# Mutating a minibinder against a DUF1826 domain-containing protein

The starting design was a helical minibinder of 67 residues, with helices 2 and 3 and their connecting loop resting against a DUF1826 domain-containing protein from Acetobacteraceae.

Target sequence: MGRLAPHVVACAHATVVMDLQRPDVDMVVWGRRIPATWEGTLTNCSQVPSALTFAGTPSEIADSLANPALHQDWSPLILTDVRDLSALFGALTGGVRQHIQLITPSRGETAFELPPDALRLICAYGSAGPEWCGSQNPKSGIVSTLTPFAVAFIKGAAEGKLGCLHRLPANIANGARPGPVLVMDTISR

Starting binder: SKEYKEALELLEEAEELAEKGNVTKEEIYDVAEKASKIFGDVNPDDPGSVQSVIIKILTILVALLQQ

The two are predicted to dock like this:
Amino acid sequence: MGRLAPHVVACAHATVVMDLQRPDVDMVVWGRRIPATWEGTLTNCSQVPSALTFAGTPSEIADSLANPALHQDWSPLILTDVRDLSALFGALTGGVRQHIQLITPSRGETAFELPPDALRLICAYGSAGPEWCGSQNPKSGIVSTLTPFAVAFIKGAAEGKLGCLHRLPANIANGARPGPVLVMDTISR
Amino acid sequence: SKEYKEALELLEEAEELAEKGNVTKEEIYDVAEKASKIFGDVNPDDPGSVQSVIIKILTILVALLQQ
Repeated sequence: MGRLAPHVVACAHATVVMDLQRPDVDMVVWGRRIPATWEGTLTNCSQVPSALTFAGTPSEIADSLANPALHQDWSPLILTDVRDLSALFGALTGGVRQHIQLITPSRGETAFELPPDALRLICAYGSAGPEWCGSQNPKSGIVSTLTPFAVAFIKGAAEGKLGCLHRLPANIANGARPGPVLVMDTISR
Repeated sequence: SKEYKEALELLEEAEELAEKGNVTKEEIYDVAEKASKIFGDVNPDDPGSVQSVIIKILTILVALLQQ
């Protein structure tokens, strides 16, 4: 377990997620290992269907993800992972409503941002990873890239002291097929 | 697999901890450390079943920390 920045903790071990409870931690990165059986799924993500969006309580999200029509377009492995991560996100946030997006990153440059609400989860299922910066100015700070399958939890401005600027994958090479990116946000209002 | 069975036994331990009430941080972190060891030893050919169980354990532990 190690600090990538004073307010950013990263580890391959899933227990690092519990460090999000610490008031001095604004971002946690769970660098989880991709199972070998997922390699075909990640490769096939280059043919990502239309964006998938849900909103609701954790139980409503689980019901939405159980819809068998989704399996026409989406890998069961990805859908199962989203369900599991939604449950964990719910526990971290006290069961508040969630907004979940499974989207294909755009090829254009995206702006660095903070989460719109109390907590955000990001996970890229393809080779193009989201970027983050521990400093308040990405032009002068170090910009890091999340590896595929890594899960980042980022506190919003009201919850974190320094916050952590991040963006969806950018500067995607011509001909590259980025996989979908999972984005979960709390809905507190 | 061996890791899957170990993960399921630890999940049962986590569920029992959640039911007893009055849970200390030490008890929570003891389970978390065990979960980390199981996950670290997972065979690459595992289809992600151990990971799903570990996420369920984490969900319980996080809920306990929120109390």

On binder helix 2, Y29 and A32 covered target M18, while S36 hydrogen-bonded to target T15. Helix 3 laid I55, L58, T59 and V62 across a largely hydrophobic surface that included target W30, L88 and L92. All structures and outcomes here were computed, and none came from an experiment. Each variant was built on and compared with the incumbent, the best design up to that point.

## Y4->E

The Y4->E variant was predicted to bind more strongly than the starting design and became the incumbent. Neither residue at this helix 1 position made a lasting target contact. Binder L58 traded target M18 for T15, and binder T59 reached target A87, but these distant shifts did not clearly explain the gain.

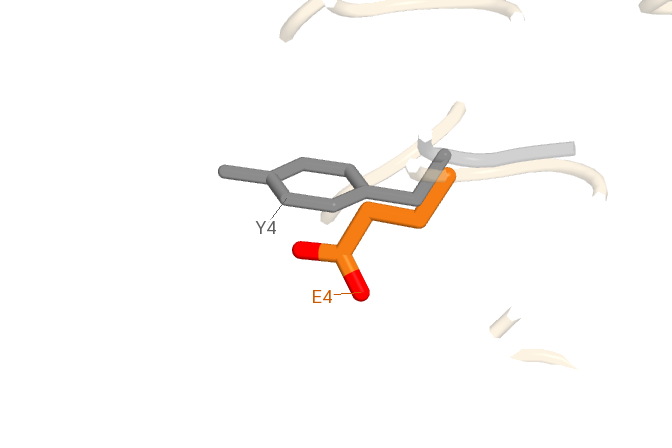
Y4->E, with no target residue near enough to draw; close-ups show the old side chain in gray, the new in orange and target residues in blue. The close-ups each come from a single predicted structure, whose polar contacts are dashed; the description keeps to bonds found in a majority of the models.

## D45->G and S52->M

For predicted binding, D45->G with S52->M was severely detrimental, and the pair was dropped. Binder D45 had grazed target A36 and T37 from the loop, and S52 on helix 3 had hydrogen-bonded to target D84. Afterwards the binder could not be placed reliably. Glycine may have loosened the loop, or methionine may have fitted poorly beside the carboxylate.

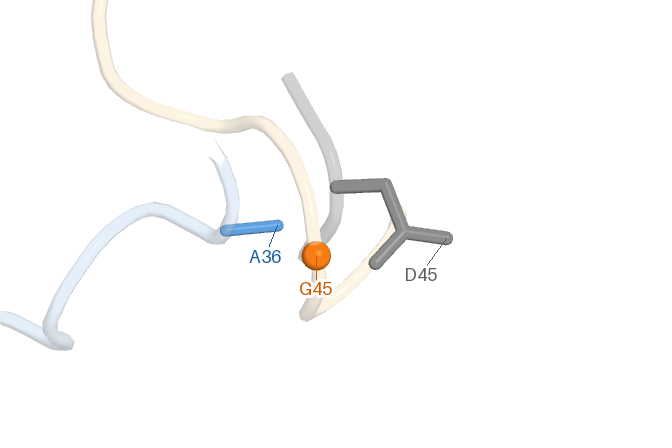
D45->G beside target A36.

## S36->N

With S36->N introduced, modelled binding improved, and the mutation was kept. Serine on helix 2 had leaned on target H13 and hydrogen-bonded to T15, whereas asparagine packed against and hydrogen-bonded to both. Its amide reaches farther and can both donate and accept, which probably suited this polar patch.

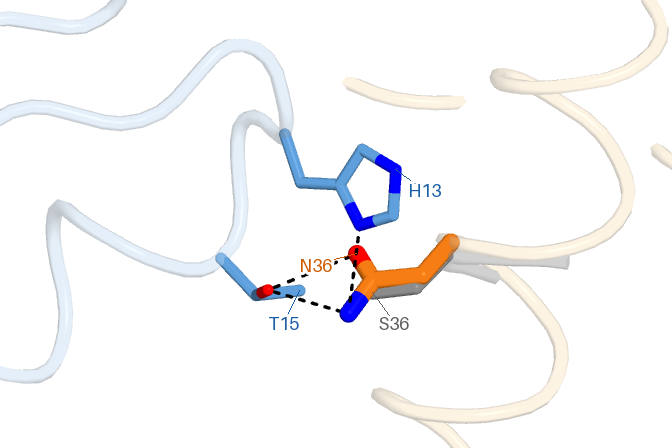
S36->N with target H13 and T15.

## I55->V

The I55->V variant was expected to bind more weakly than the incumbent, so isoleucine stayed. Valine still touched target W30, D84 and L88 from helix 3, but being a carbon smaller, it presumably filled the space less well. Hydrogen bonds from binder Y29 to target Q21 and from binder P44 to target A36 also disappeared.

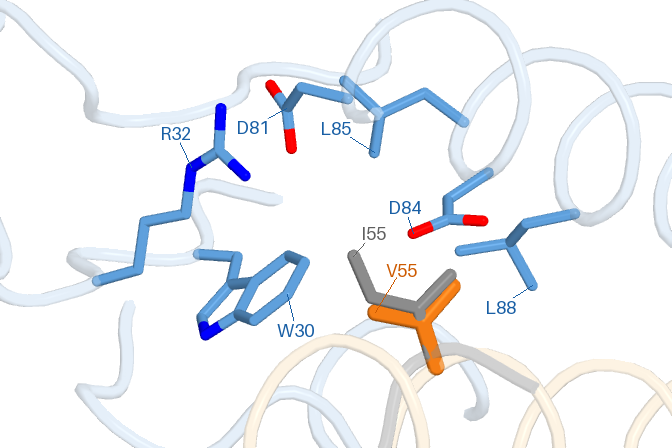
I55->V among target residues including W30, D84 and L88.

## K56->Q

K56->Q was neutral for computed binding and was not retained. The helix 3 lysine had sat near the similarly charged target R83, while glutamine had no consistent partner. Removing the charge brought no gain, suggesting that the repulsion cost little.

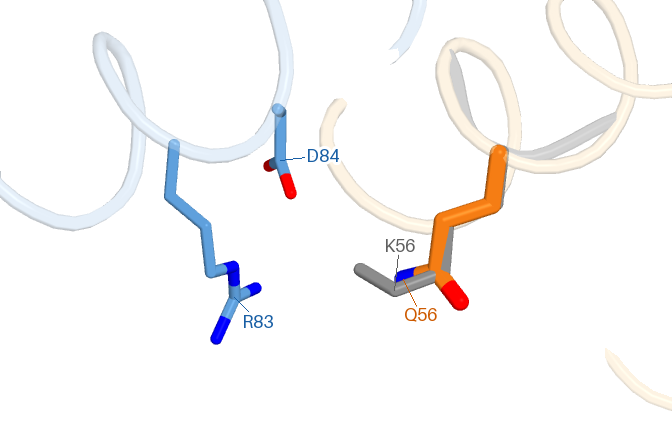
K56->Q near target R83 and D84.

## Q51->W

Introducing Q51->W weakened predicted binding sharply, and it was discarded. Glutamine on helix 3 had rested against target F149. Tryptophan kept that contact and added target R32 and P35, but the backbone hydrogen bond between binder P44 and target A36 was lost. The bulky indole may have pushed the neighbouring loop out of position.

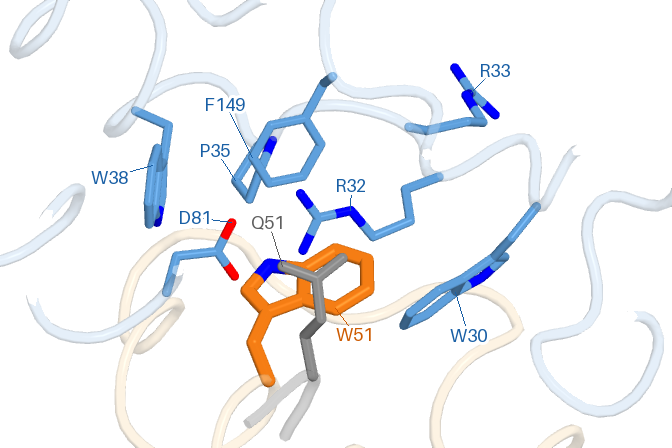
Q51->W among target residues including R32, P35 and F149.

## K56->R and L65->K

The variant with K56->R and L65->K was predicted to bind on par with the incumbent, which stayed. On helix 3, arginine preserved the positive charge near target R83, and lysine lay against target M18 as leucine had. The binder shifted: its L11 and E15 reached target A14, while its Y29 and A32 left target M18. Gains and losses may have cancelled.

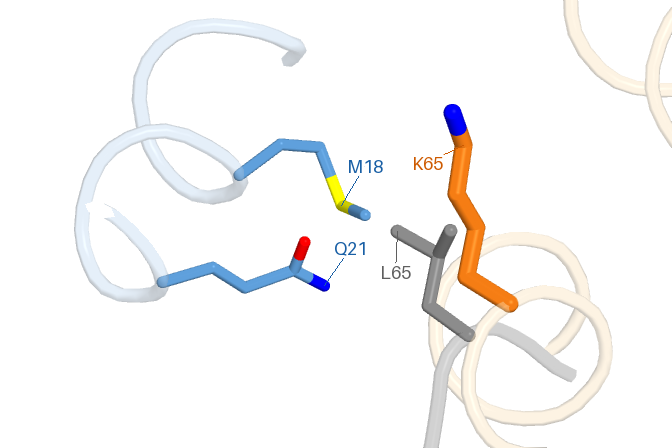
L65->K with target M18 and Q21.

## G40->D and L58->V

For modelled binding, G40->D with L58->V was beneficial, and both were carried forward. Glycine on helix 2 had no stable contact in the incumbent, whereas aspartate hydrogen-bonded to target H13. On helix 3, leucine had touched target A14, V17, M18 and L88, while the smaller valine met A14 and T15.

Binder F39 also settled against target A12, H13 and R33, although contacts elsewhere were lost, including the bond from binder S52 to target D84. A closer fit around target H13 was a plausible cause, but neither mutation was tested alone.

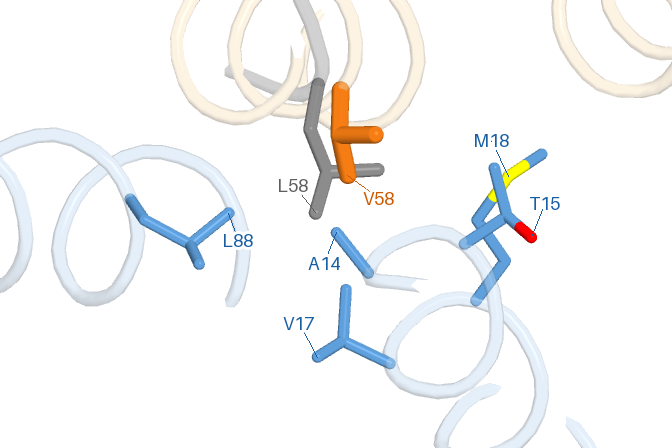
L58->V with target A14, T15, V17, M18 and L88.

## Y29->F

When Y29->F was introduced, predicted binding stayed about the same, and tyrosine remained. Either ring lay against target M18 from helix 2, so the hydroxyl appeared dispensable.

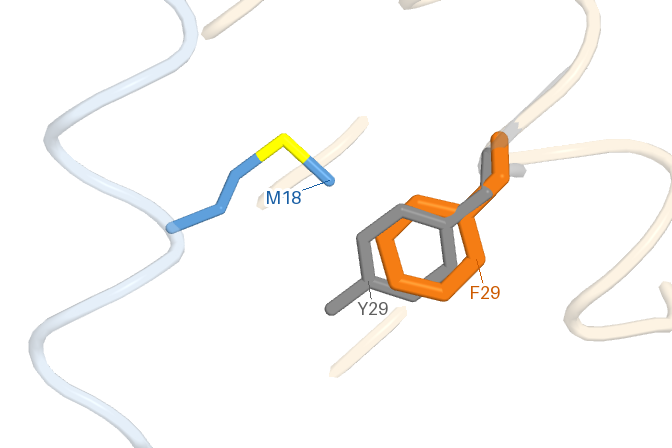
Y29->F beside target M18.

## N36->Q

The N36->Q variant showed weaker computed binding than the incumbent and was dropped. In this background, both amides touched target H13 and T15 and hydrogen-bonded to T15. Binder F39 lost target A12, hinting that glutamine's extra methylene disturbed the seating of helix 2.

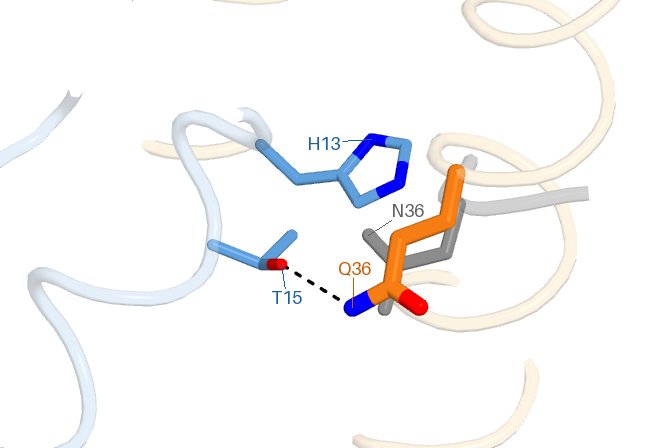
N36->Q with target H13 and T15.

## N36->L

N36->L was strongly detrimental to predicted binding, so asparagine stayed. Leucine, similar in size but nonpolar, still touched target H13 and T15 but could not hydrogen-bond to T15. Binder A32 also lost target T15, and binder F39 and Q51 lost target R33. Together with the serine and glutamine results, this suggested that both polarity and reach mattered.

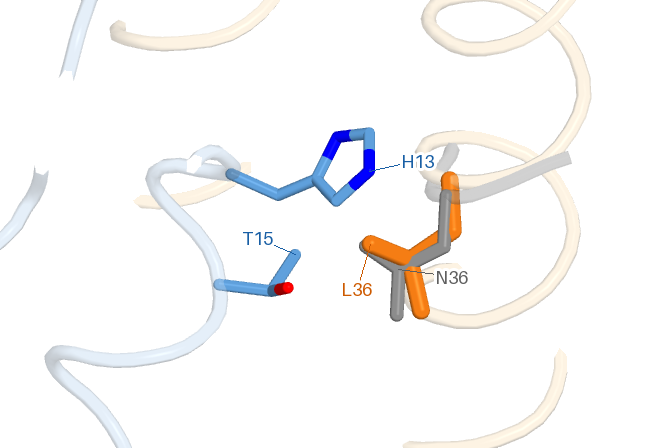
N36->L with target H13 and T15.

## F39->W

With F39->W in the binder, modelled binding improved, giving a new incumbent. Phenylalanine on helix 2 had rested against target A12, H13 and R33. Tryptophan, whose ring carries an NH donor, instead hydrogen-bonded to the backbone of target A12. In the loop, binder D45 gained backbone hydrogen bonds with target A36 and T37. Either change could have contributed.

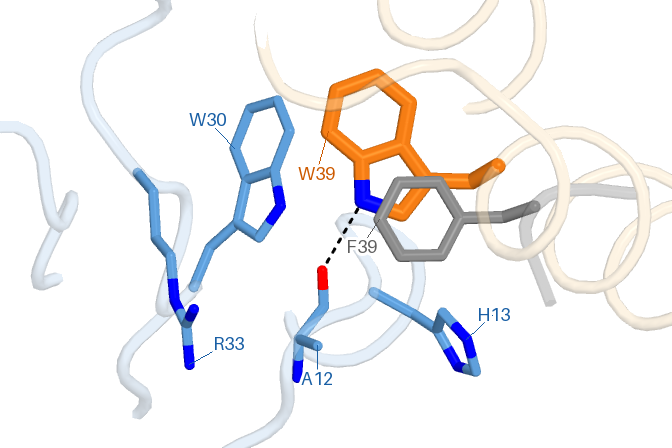
F39->W with target A12, H13, W30 and R33.

## E26->K

The E26->K variant was expected to bind as well as the incumbent and was not adopted. Neither side chain engaged the target from this helix 2 position, probably explaining why charge reversal was tolerated.

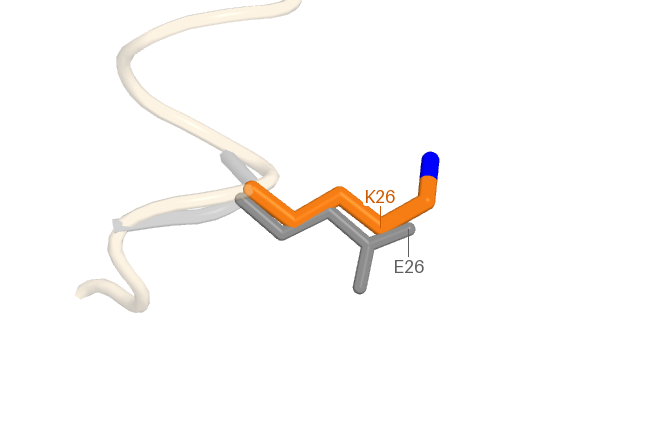
E26->K, with no target residue close enough to show.

## D45->L and L65->Q

For computed binding, D45->L with L65->Q was neutral, and neither was kept. Leucine in the loop preserved the backbone bond to target A36 but lost that to T37. Glutamine on helix 3 stayed against target M18 and added a hydrogen bond to target Q21, possibly offsetting the loss.

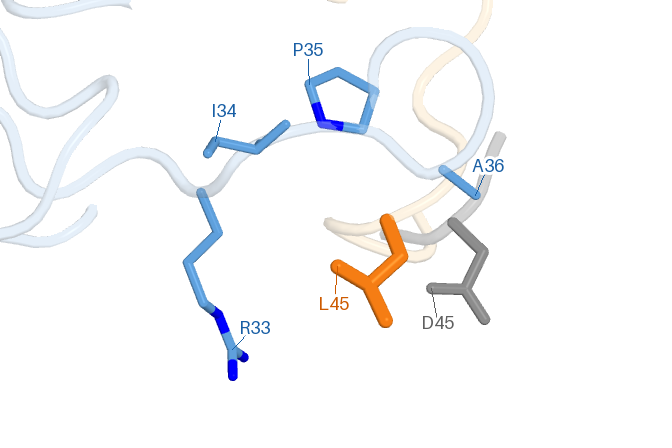
D45->L alongside target R33, I34, P35 and A36.

## D46->N

Introducing D46->N left predicted binding about the same, and the incumbent stood. Both loop residues leaned on target T37, so that contact apparently did not need a charge.

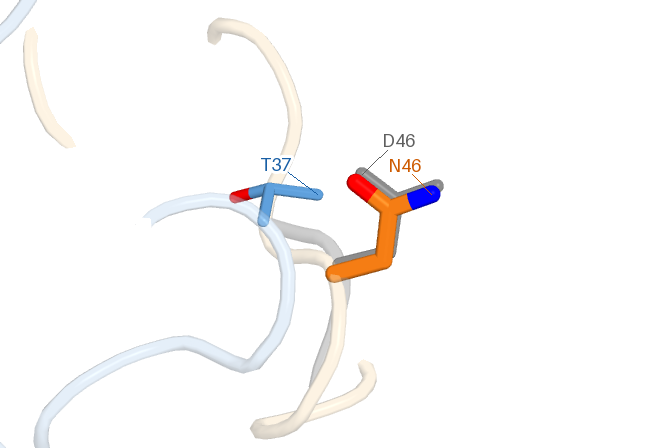
D46->N beside target T37.

## A63->K

The A63->K variant matched the incumbent in modelled binding and was set aside. Alanine on helix 3 had no regular partner, while the longer lysine reached target A91. Such a contact from a flexible side chain was presumably worth little.

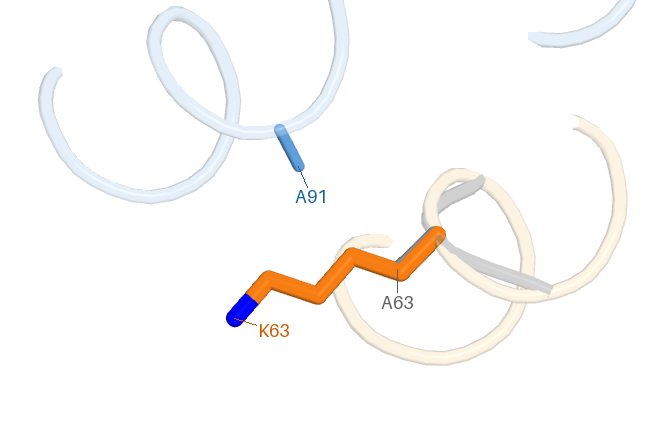
A63->K beside target A91.

## D46->N and Q66->K

Together, D46->N and Q66->K were neutral for predicted binding and were not retained. The loop contact with target T37 persisted. At the end of helix 3, glutamine had hydrogen-bonded to the backbone of target A91 and L92. Lysine, also a donor, kept the L92 bond and packed against that residue, apparently an adequate substitute.

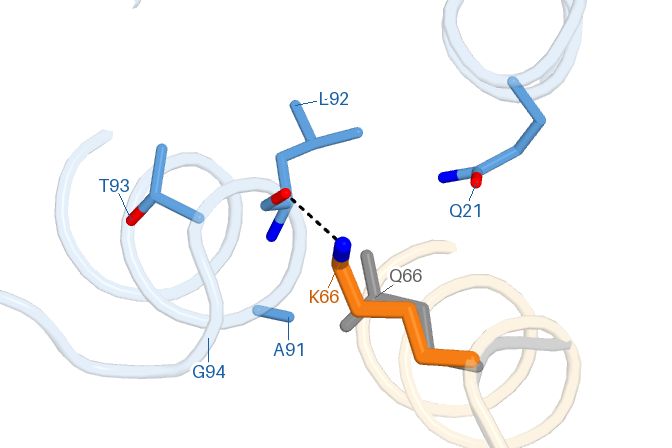
Q66->K near target residues including Q21, A91 and L92.

## E9->A and N36->D

With E9->A and N36->D introduced, computed binding hardly changed, and the incumbent remained. Binder position 9 on helix 1 had no persistent target contact either way. Aspartate reproduced asparagine's packing and hydrogen bonds with target H13 and T15, consistent with size and polarity mattering more than charge.

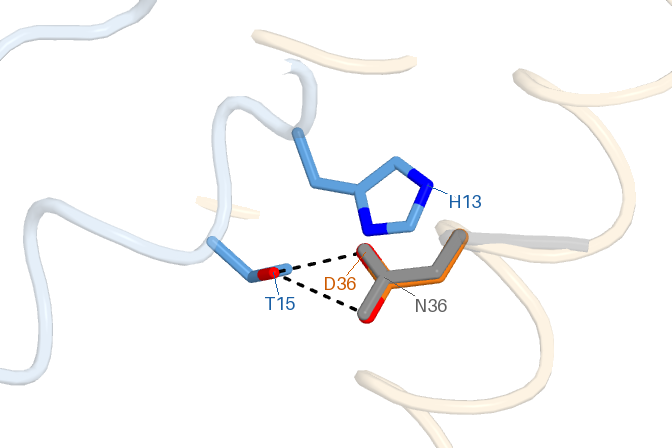
N36->D with target H13 and T15.

## The final design and what the target wants

The best design carried Y4->E, S36->N, F39->W, G40->D and L58->V. It was predicted to bind far better than the start, with a confidently modelled interface.

Final binder: SKEEKEALELLEEAEELAEKGNVTKEEIYDVAEKANKIWDDVNPDDPGSVQSVIIKIVTILVALLQQ

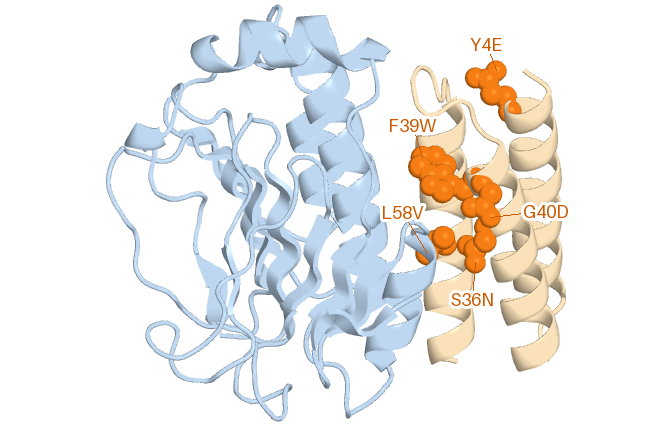
The final complex, with the target in pale blue, the binder in pale orange and side chains differing from the start as orange spheres.

On binder helix 2, the predictions favored hydrogen-bonding partners for target A12, H13 and T15: tryptophan at 39, asparagine or probably aspartate at 36, and aspartate at 40, which was tested only alongside valine at 58. An aromatic ring at binder position 29, with A32, L61 and L65, covered target M18.

On helix 3, they favored isoleucine over valine at 55, against target W30 and L88. Binder Q51 and S52 supplied polar partners for target D81 and D84, while binder V62 and a donor at 66 met target L92. The binder's loop paired its backbone with target A36 and T37.

The predictions argued against leucine or glutamine at binder position 36, tryptophan at 51, and glycine at 45 combined with methionine at 52. Charge changes at binder positions 26, 46, 56 and 63 made little difference.